# Mutating a minibinder against a NAC domain protein

Our target is a NAC domain-containing protein from the fabid plants: MTSIKGMESMPVGFRFRPTDEELVGHYLRLKVEGNDSQFHVIPEVNVCKWEPSDLPKFSVIKSDDQEWFFFSPRDYKSSNSNRTNRATKSGYWKVTGKDRKIKAKGTDDVIGTKKTLVFHRGRVRDGVRTNWVMHEYQSIVTLPRQVGGVHVNALNLVHT

Our starting point is this 82-residue minibinder: DLQKELNEFLSEKFPSFPQTKKMDISKKSEKIKEIIKEIIKYGKKGPKGIKPDPDIGYYLIKAIHNGDEKLLKEILEKVKKN

Folding the sequences together gives this model.
């Protein structure tokens, strides 16, 4: 009974490895436009409500590569301070490096942005860097909620 | 043949699901093979073709592998609506 419901690995020889352009230009774009699939292969979770080690259990696609994909709601109370204001109970996500632009394949058209964050355990002044890395993707396309827009980011969680 | 056509279709339409081993449908029933043939037919139609939807890709690959006729029919209906 539980095996029918649980997360299952891909058939041998298949993996889920989207590119940045596929994540932003296709999957995030569909989600933002309110074109929800009935299958929900990329689940929606509020990542700051969970510790990084808790997040893999929410994935639909089992990963042998120590990476997982999610959509996460934008917290509008913290969205204008999207720099380092991403705390959990045990630590915080800290932005590292510069924002990267994601372009549509074969063009110079920017379709979104990518931030890289590293999880630190402890308080902001005294945090200890961990091996949890998160890539956060935003689409440049937004729609008002009144016309069916969904306000989320796409996330690629990695444990190195 | 249908097996070659399927593997080319999966590679072309679902690039987020790279394959290191080809899908083998030689032992699937003729009913399942016919549903797969229809999915490929509708997945190639139109000026836009099928949108790269990770839900379709993931469950199509699993449904073919498992011989899940019910899920294949559900996927066919979704692909027809594109």
């Amino acid at each position: 009974m539980t095996s029918i419901k649980g997360m299952e690995s891909m058939p041998v020889g298949f993996r889920f490895r989207p590119t940045d352009e596929e994540l932003v230009g296709h999957y995030l774009r569909l989600k933002v436009e309110g074109n929800d699939s009935q299958f929900h292969v990329i689940p929606e979770v509020n990542v700051c409500k969970w510790e990084p080690s808790d997040l893999p259990k929410f994935s639909v696609i089992k990963s042998d590569d120590q990476e997982w994909f999610f959509f996460s709601p934008r917290d509008y109370k913290s969205s204008n301070s999207n720099r380092t204001n991403r705390a959990t109970k045990s630590g915080y996500w800290k932005v590292t490096g510069k924002d990267r632009k994601i372009k549509a394949k074969g063009t110079d058209d920017v379709i979104g942005t990518k931030k890289t964050l590293v999880f630190h355990r402890g308080r902001v002044r005294d945090g200890v860097r961990t091996n949890w890395v998160m890539h956060e993707y935003q689409s440049i396309v937004t729609l008002p909620r009144q016309v069916g827009g969904v306000h989320v980011n796409a996330l690629n969680l990695v444990h190195t | 043949d249908l097996q070659k056509e399927l593997n080319e279709f999966l590679s072309e339409k679902f690039p987020s699901f790279p394959q290191t081993k080809k899908m083998d449908i030689s032992k699937k029933s003729e009913k399942i093979k016919e549903i797969i043939k229809e999915i490929i037919k509708y997945g190639k139609k139109g000026p836009k073709g099928i949108k790269p939807d990770p839900d379709i890709g993931y469950y199509l690959i699993k449904a073919i592998h498992n011989g899940d006729e019910k899920l294949l029919k559900e996927i066919l209906e979704k692909v027809k609506k594109n």

Let's look at the site. The binder's short strand and its flanking loops form backbone hydrogen bonds with target Gly13, Arg15 and Arg17. The binder's third helix covers a largely hydrophobic surface that includes target Met10, Phe14, Phe16, Phe39 and Val41.

Every structure and binding outcome here is predicted, and none is measured. We compare each step with the best design so far, the reference.

## Step 1: D55Q/Y58F

D55Q/Y58F, in the third helix, is predicted to stabilize the complex. Binder Asp55 hydrogen-bonds to target Ser37 and the backbone of His40 and Val41. Gln55 instead reaches the backbone of Val41 and Ile42 and rests against target Tyr27. Binder Phe58 gives up tyrosine's hydrogen bond to the target Glu8 backbone but stays among target Met10, Val41 and Ile61, plausible company for a nonpolar ring. Either mutation could be responsible, and both enter the reference.

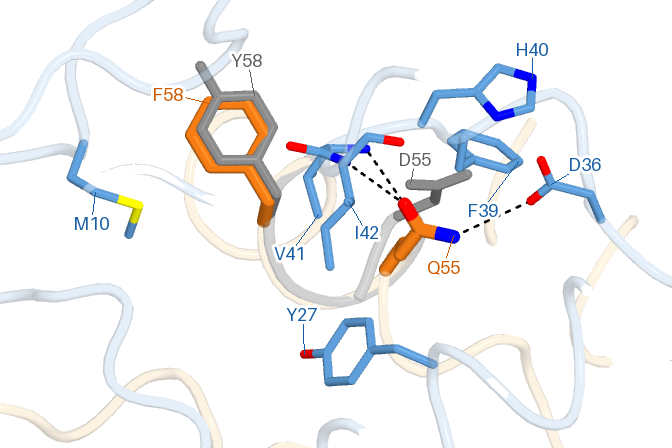
D55Q/Y58F near target Tyr27, Val41 and Ile42, with old side chains gray, new ones orange and target residues blue. Each close-up shows one of several predicted models, with close polar atoms joined by dashes; only those that persist from model to model count as bonds in the text.

## Step 2: F58A/I61M/H65F/L71P

The F58A/I61M/H65F/L71P variant is predicted to bind far more weakly than the reference. Beforehand, binder Phe58, Ile61 and His65 together cover target Met10, Pro11 and Phe14, while binder Leu71 grazes target Phe39. Afterward, the binder cannot be placed reliably. Losing a large ring and putting proline in the fourth helix are both suspects, but we can't separate the four mutations.

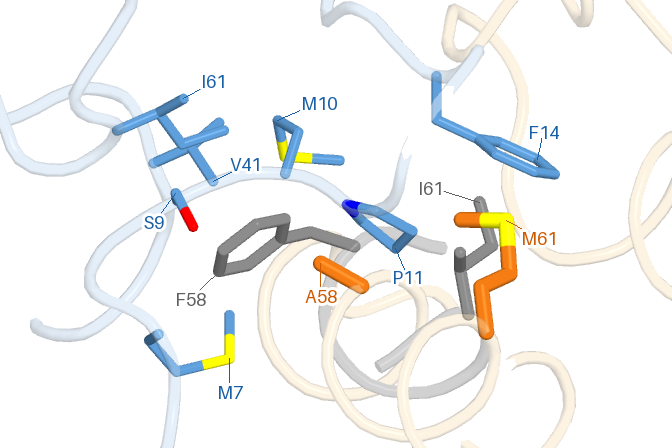
F58A/I61M near target Met10, Pro11, Phe14 and Val41.

## Step 3: S16G

The prediction places S16G far below the reference. Ser16, in the loop before the binder's strand, nestles against target Phe16 and Pro18 and hydrogen-bonds to target Glu22 and Tyr27. Glycine keeps only the backbone bond to target Arg17. The binder shifts and loses its backbone pairing with target Arg15, suggesting that serine's small hydroxyl helps align the whole strand.

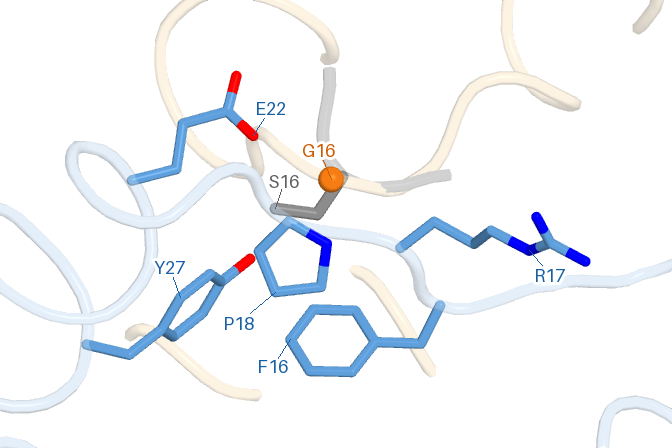
S16G beside target Arg17, Glu22 and Tyr27.

## Step 4: F17H

F17H is expected to destabilize the complex severely. From the binder's strand, Phe17 lies against target Met10 and Phe16, and with histidine no dependable arrangement emerges. Histidine is aromatic too, but its polar nitrogens probably suit these oily neighbours poorly.

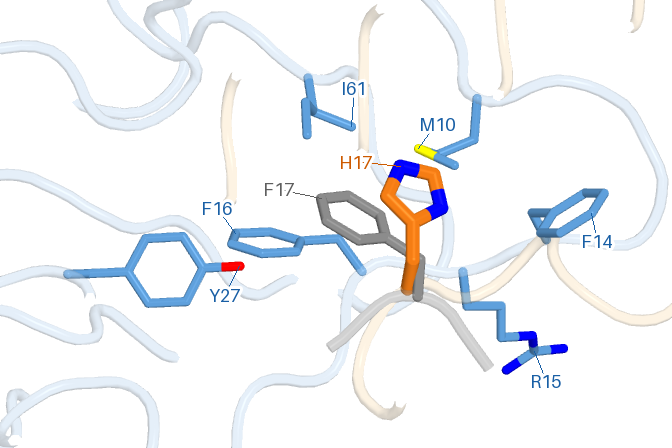
F17H laid onto the earlier design's pose, near target Met10 and Phe16.

## Step 5: F17L

With F17L, modelled binding is weaker than the reference's. Leucine still touches target Phe16 but loses target Met10. The setback is milder than with histidine, so we can infer that hydrophobicity does part of the job and phenylalanine's size and shape add to it.

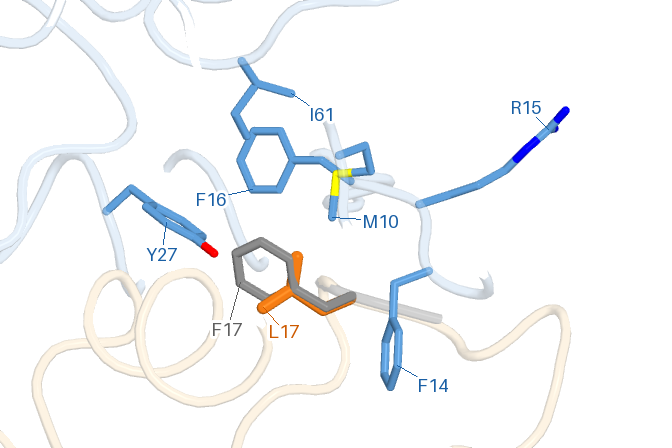
F17L near target Met10, Phe14 and Phe16.

## Step 6: I75E

I75E ranks far below the reference in the prediction. Ile75, in the binder's fourth helix, touches target Phe39, whereas glutamate finds no lasting partner. Binder Asp53 also loses target Leu30 and Ser37. A charge here may disturb the hydrophobic contact or the packing of the binder's own helices.

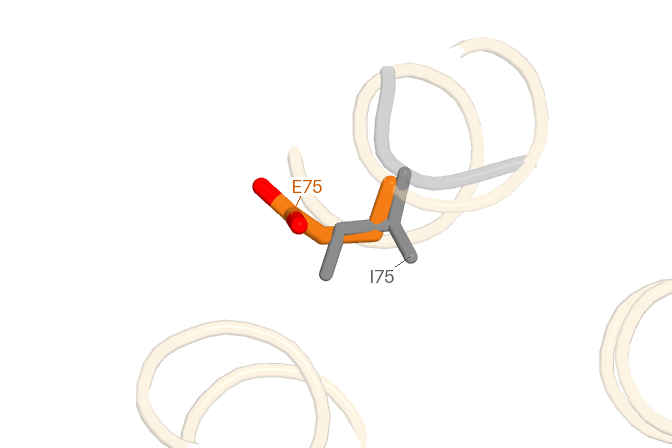
I75E with the old binder laid onto the new pose and no target residue near enough to draw.

## Step 7: Q19N

Q19N destabilizes the modelled complex. Gln19, on the binder's strand, leans on target Phe14. Asparagine, one carbon shorter, trades that for a hydrogen bond to the target Gly13 backbone, while binder Lys21 loses its own bond there and binder Leu10 leaves Phe14. The new bond apparently doesn't repay those losses.

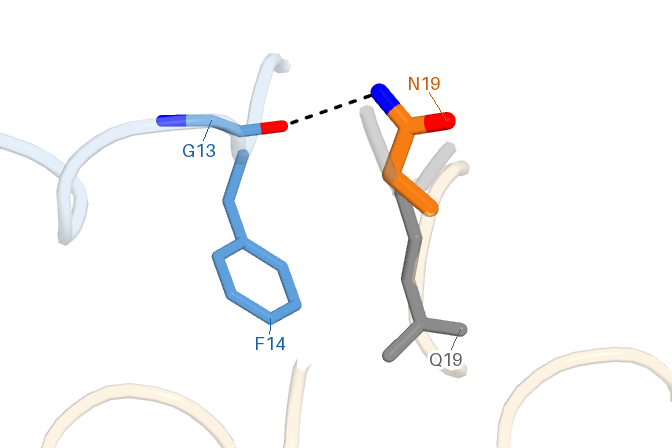
Q19N beside target Gly13 and Phe14.

## Step 8: K21R/Q55F

The K21R/Q55F variant is expected to bind more weakly than the reference. In the binder's loop, Arg21 keeps lysine's backbone bond to target Gly13. Binder Phe55 gains contact with target Phe39 and Phe71, but its ring cannot reproduce glutamine's hydrogen bonds to the target Val41 and Ile42 backbone. That may be the cost, though neither mutation is tested alone.

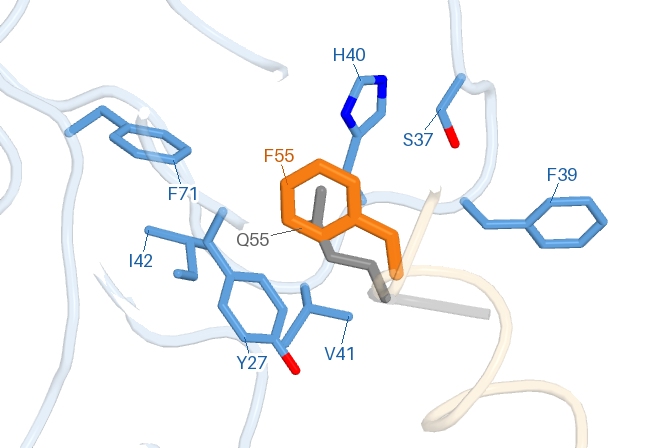
Q55F near target Phe39, Val41, Ile42 and Phe71.

## Step 9: M23L/D53K/Q55D/H65Q

The calculation puts M23L/D53K/Q55D/H65Q below the reference. Binder Leu23 preserves the contact with target Phe14, and Gln65 adds a bond to the target Val12 backbone. However, binder Lys53 loses aspartate's contacts with target Leu30 and Ser37, and Asp55 touches only target Phe39, without glutamine's hydrogen bonds. The losses around the start of the third helix may outweigh the gains.

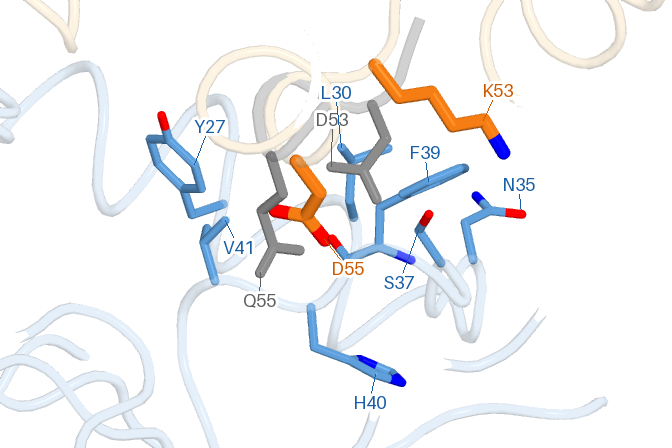
D53K/Q55D near target Leu30, Ser37, Phe39 and Val41.

## Step 10: S16D

S16D is predicted to destabilize the complex greatly, leaving no trustworthy placement of the binder. Recall that binder Ser16 hydrogen-bonds to target Glu22 and Tyr27. Aspartate is larger, lacks the hydroxyl donor and would bring a negative charge close to Glu22. Together with glycine, it suggests that this spot needs a small, neutral hydrogen-bonding side chain.

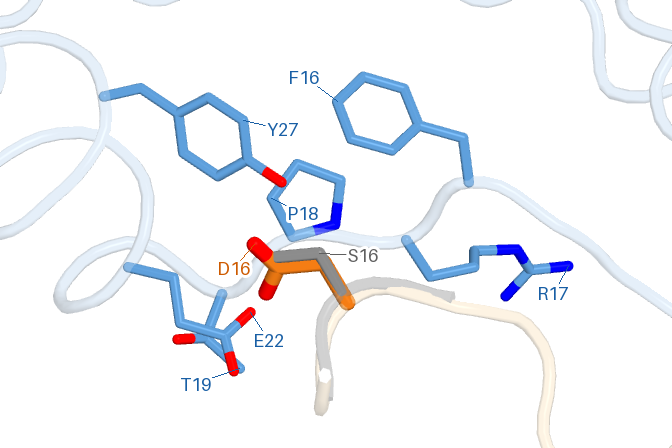
S16D laid onto the earlier design's pose, beside target Glu22 and Tyr27.

## Step 11: P18Y

For P18Y, predicted binding is weaker than the reference's. Like the proline it replaces in the binder's strand, tyrosine pairs with the target Arg15 backbone and lies against target Arg17. The contacts don't explain the drop.

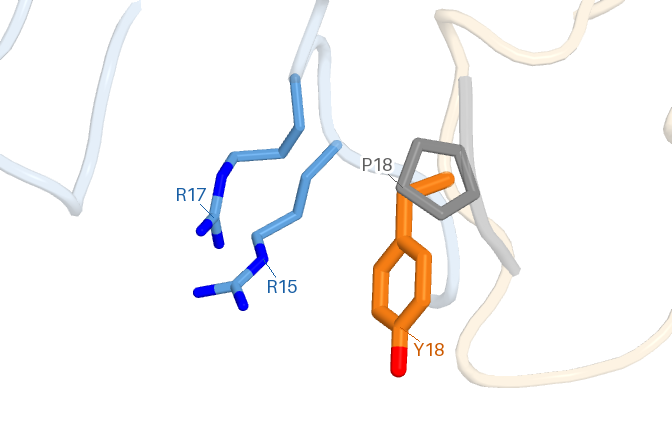
P18Y beside target Arg15 and Arg17.

## Step 12: Y59T

Y59T falls below the reference in the calculation. From the binder's third helix, Tyr59 covers target Phe39, His40 and Val41 and hydrogen-bonds to the His40 backbone. Threonine maintains none of this, probably because it is too short, and binder Gln55 also loses its bond to target Ile42.

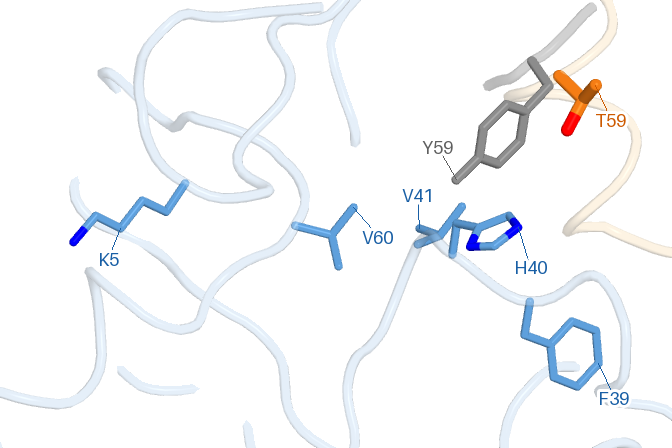
Y59T near target Phe39, His40 and Val41.

## Step 13: P18V

P18V stabilizes the modelled complex and joins the reference. Valine meets target Arg15 and Arg17 just as proline and tyrosine do, so again the contacts give no answer. One possibility is that a compact, beta-branched side chain suits this strand better than either proline's constrained ring or tyrosine's bulk.

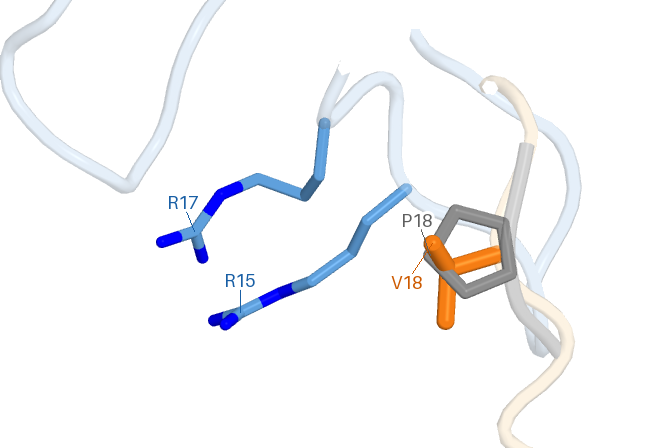
P18V beside target Arg15 and Arg17.

## Step 14: K22P/K51L/Q55D/I56E

The K22P/K51L/Q55D/I56E variant is predicted to bind more tightly than the reference, and we carry all four mutations forward. Where binder Lys51 has no persistent partner, Leu51 reaches from its loop to target Glu22, His26 and Tyr27, and its backbone bonds to His26. Binder Asp55 bonds to target His40 and the backbone of His40 and Val41, replacing glutamine's bonds to Val41 and Ile42.

Binder position 22 stays off the interface, and Glu56 gives up isoleucine's contact with target Phe39. The new leucine patch is an attractive explanation, but nothing isolates it. Notice, too, that Asp55 makes bonds here that it lacks in step 9, so its neighbours seem to matter.

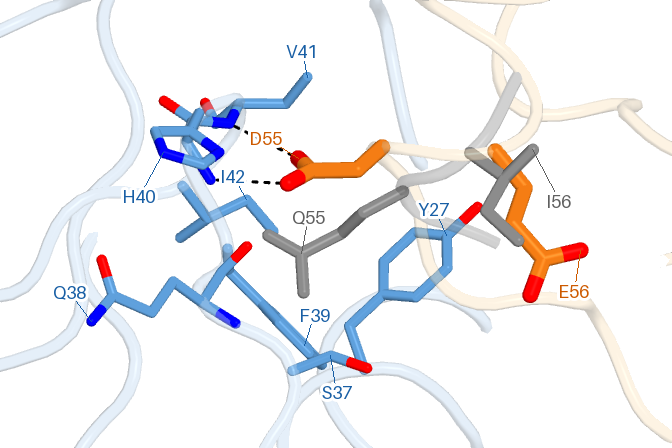
Q55D/I56E near target Phe39, His40, Val41 and Ile42.

## Step 15: P15V/Q19E

The prediction places P15V/Q19E far below the reference. Binder Pro15 touches target Glu22, and binder Gln19 touches target Phe14. With both replaced, the binding arrangement becomes uncertain. Valine may loosen the loop leading into the strand, or glutamate's charge may sit poorly beside Phe14, and we can't tell which.

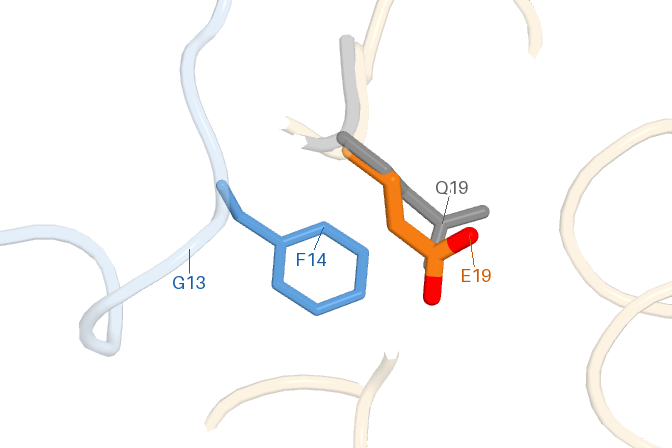
Q19E beside target Gly13 and Phe14.

## Step 16: D55E/F58L

D55E/F58L is expected to destabilize the complex sharply. Binder Glu55 only brushes target Phe39 and Val41, losing aspartate's hydrogen bonds. Where binder Phe58 spans target Glu8, Met10, Val41, Val60 and Ile61, leucine retains just Met10. Binder Leu51 also loses target Glu22 and His26. The longer acid and the smaller hydrophobe could each loosen the helix's fit.

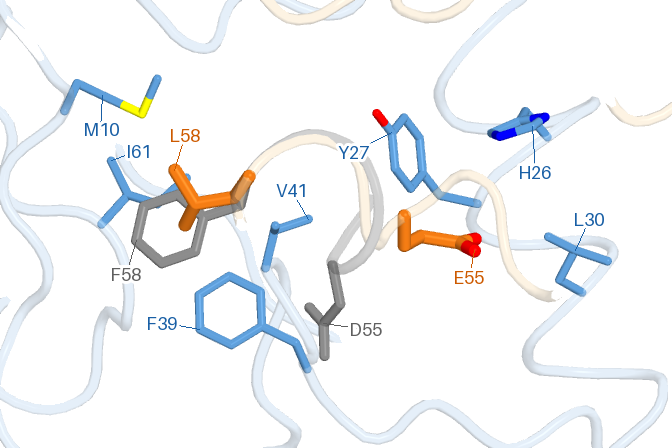
D55E/F58L near target Met10, Phe39, Val41 and Ile61.

## What this target wants from a binder

The best design comes from step 14 and is predicted to bind far better than the start. It carries P18V/K22P/K51L/I56E/Y58F, with position 55 back at aspartate.

Here is its sequence: DLQKELNEFLSEKFPSFVQTKPMDISKKSEKIKEIIKEIIKYGKKGPKGILPDPDEGFYLIKAIHNGDEKLLKEILEKVKKN

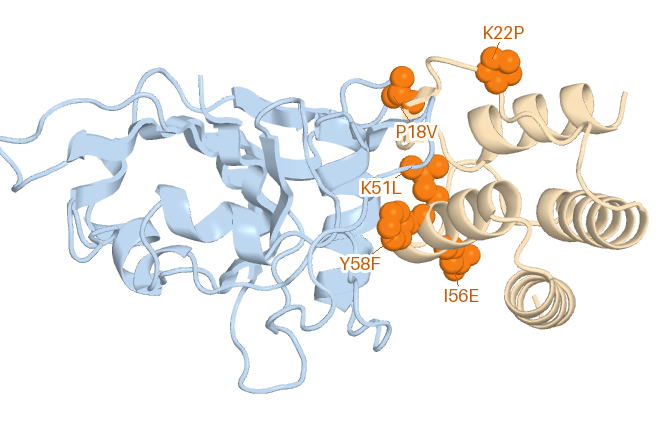
The whole final complex, with the target pale blue, the binder pale orange and side chains that differ from the start as orange spheres.

The predictions favor a binder strand paired with the target backbone from Gly13 to Arg17. Along that stretch, they prefer binder Ser16 for its small hydroxyl beside target Glu22 and Tyr27, Phe17 for its nonpolar ring against target Met10 and Phe16, a compact Val18, and Gln19 for its reach to target Phe14. Each preference rests on single mutations.

Around the third helix, they favor binder Tyr59 over threonine. On the less direct evidence of combined mutations, they also favor leucine at binder position 51 against target His26 and Tyr27, phenylalanine at 58 among the target's hydrophobic residues, and an aspartate or glutamine at 55 positioned to bond with the backbone around target Val41.

They argue against removing the hydroxyl at binder position 16, putting a polar ring at 17 or a bulky one at 18, charging the hydrophobic position 75, and shrinking the binder's interface aromatics.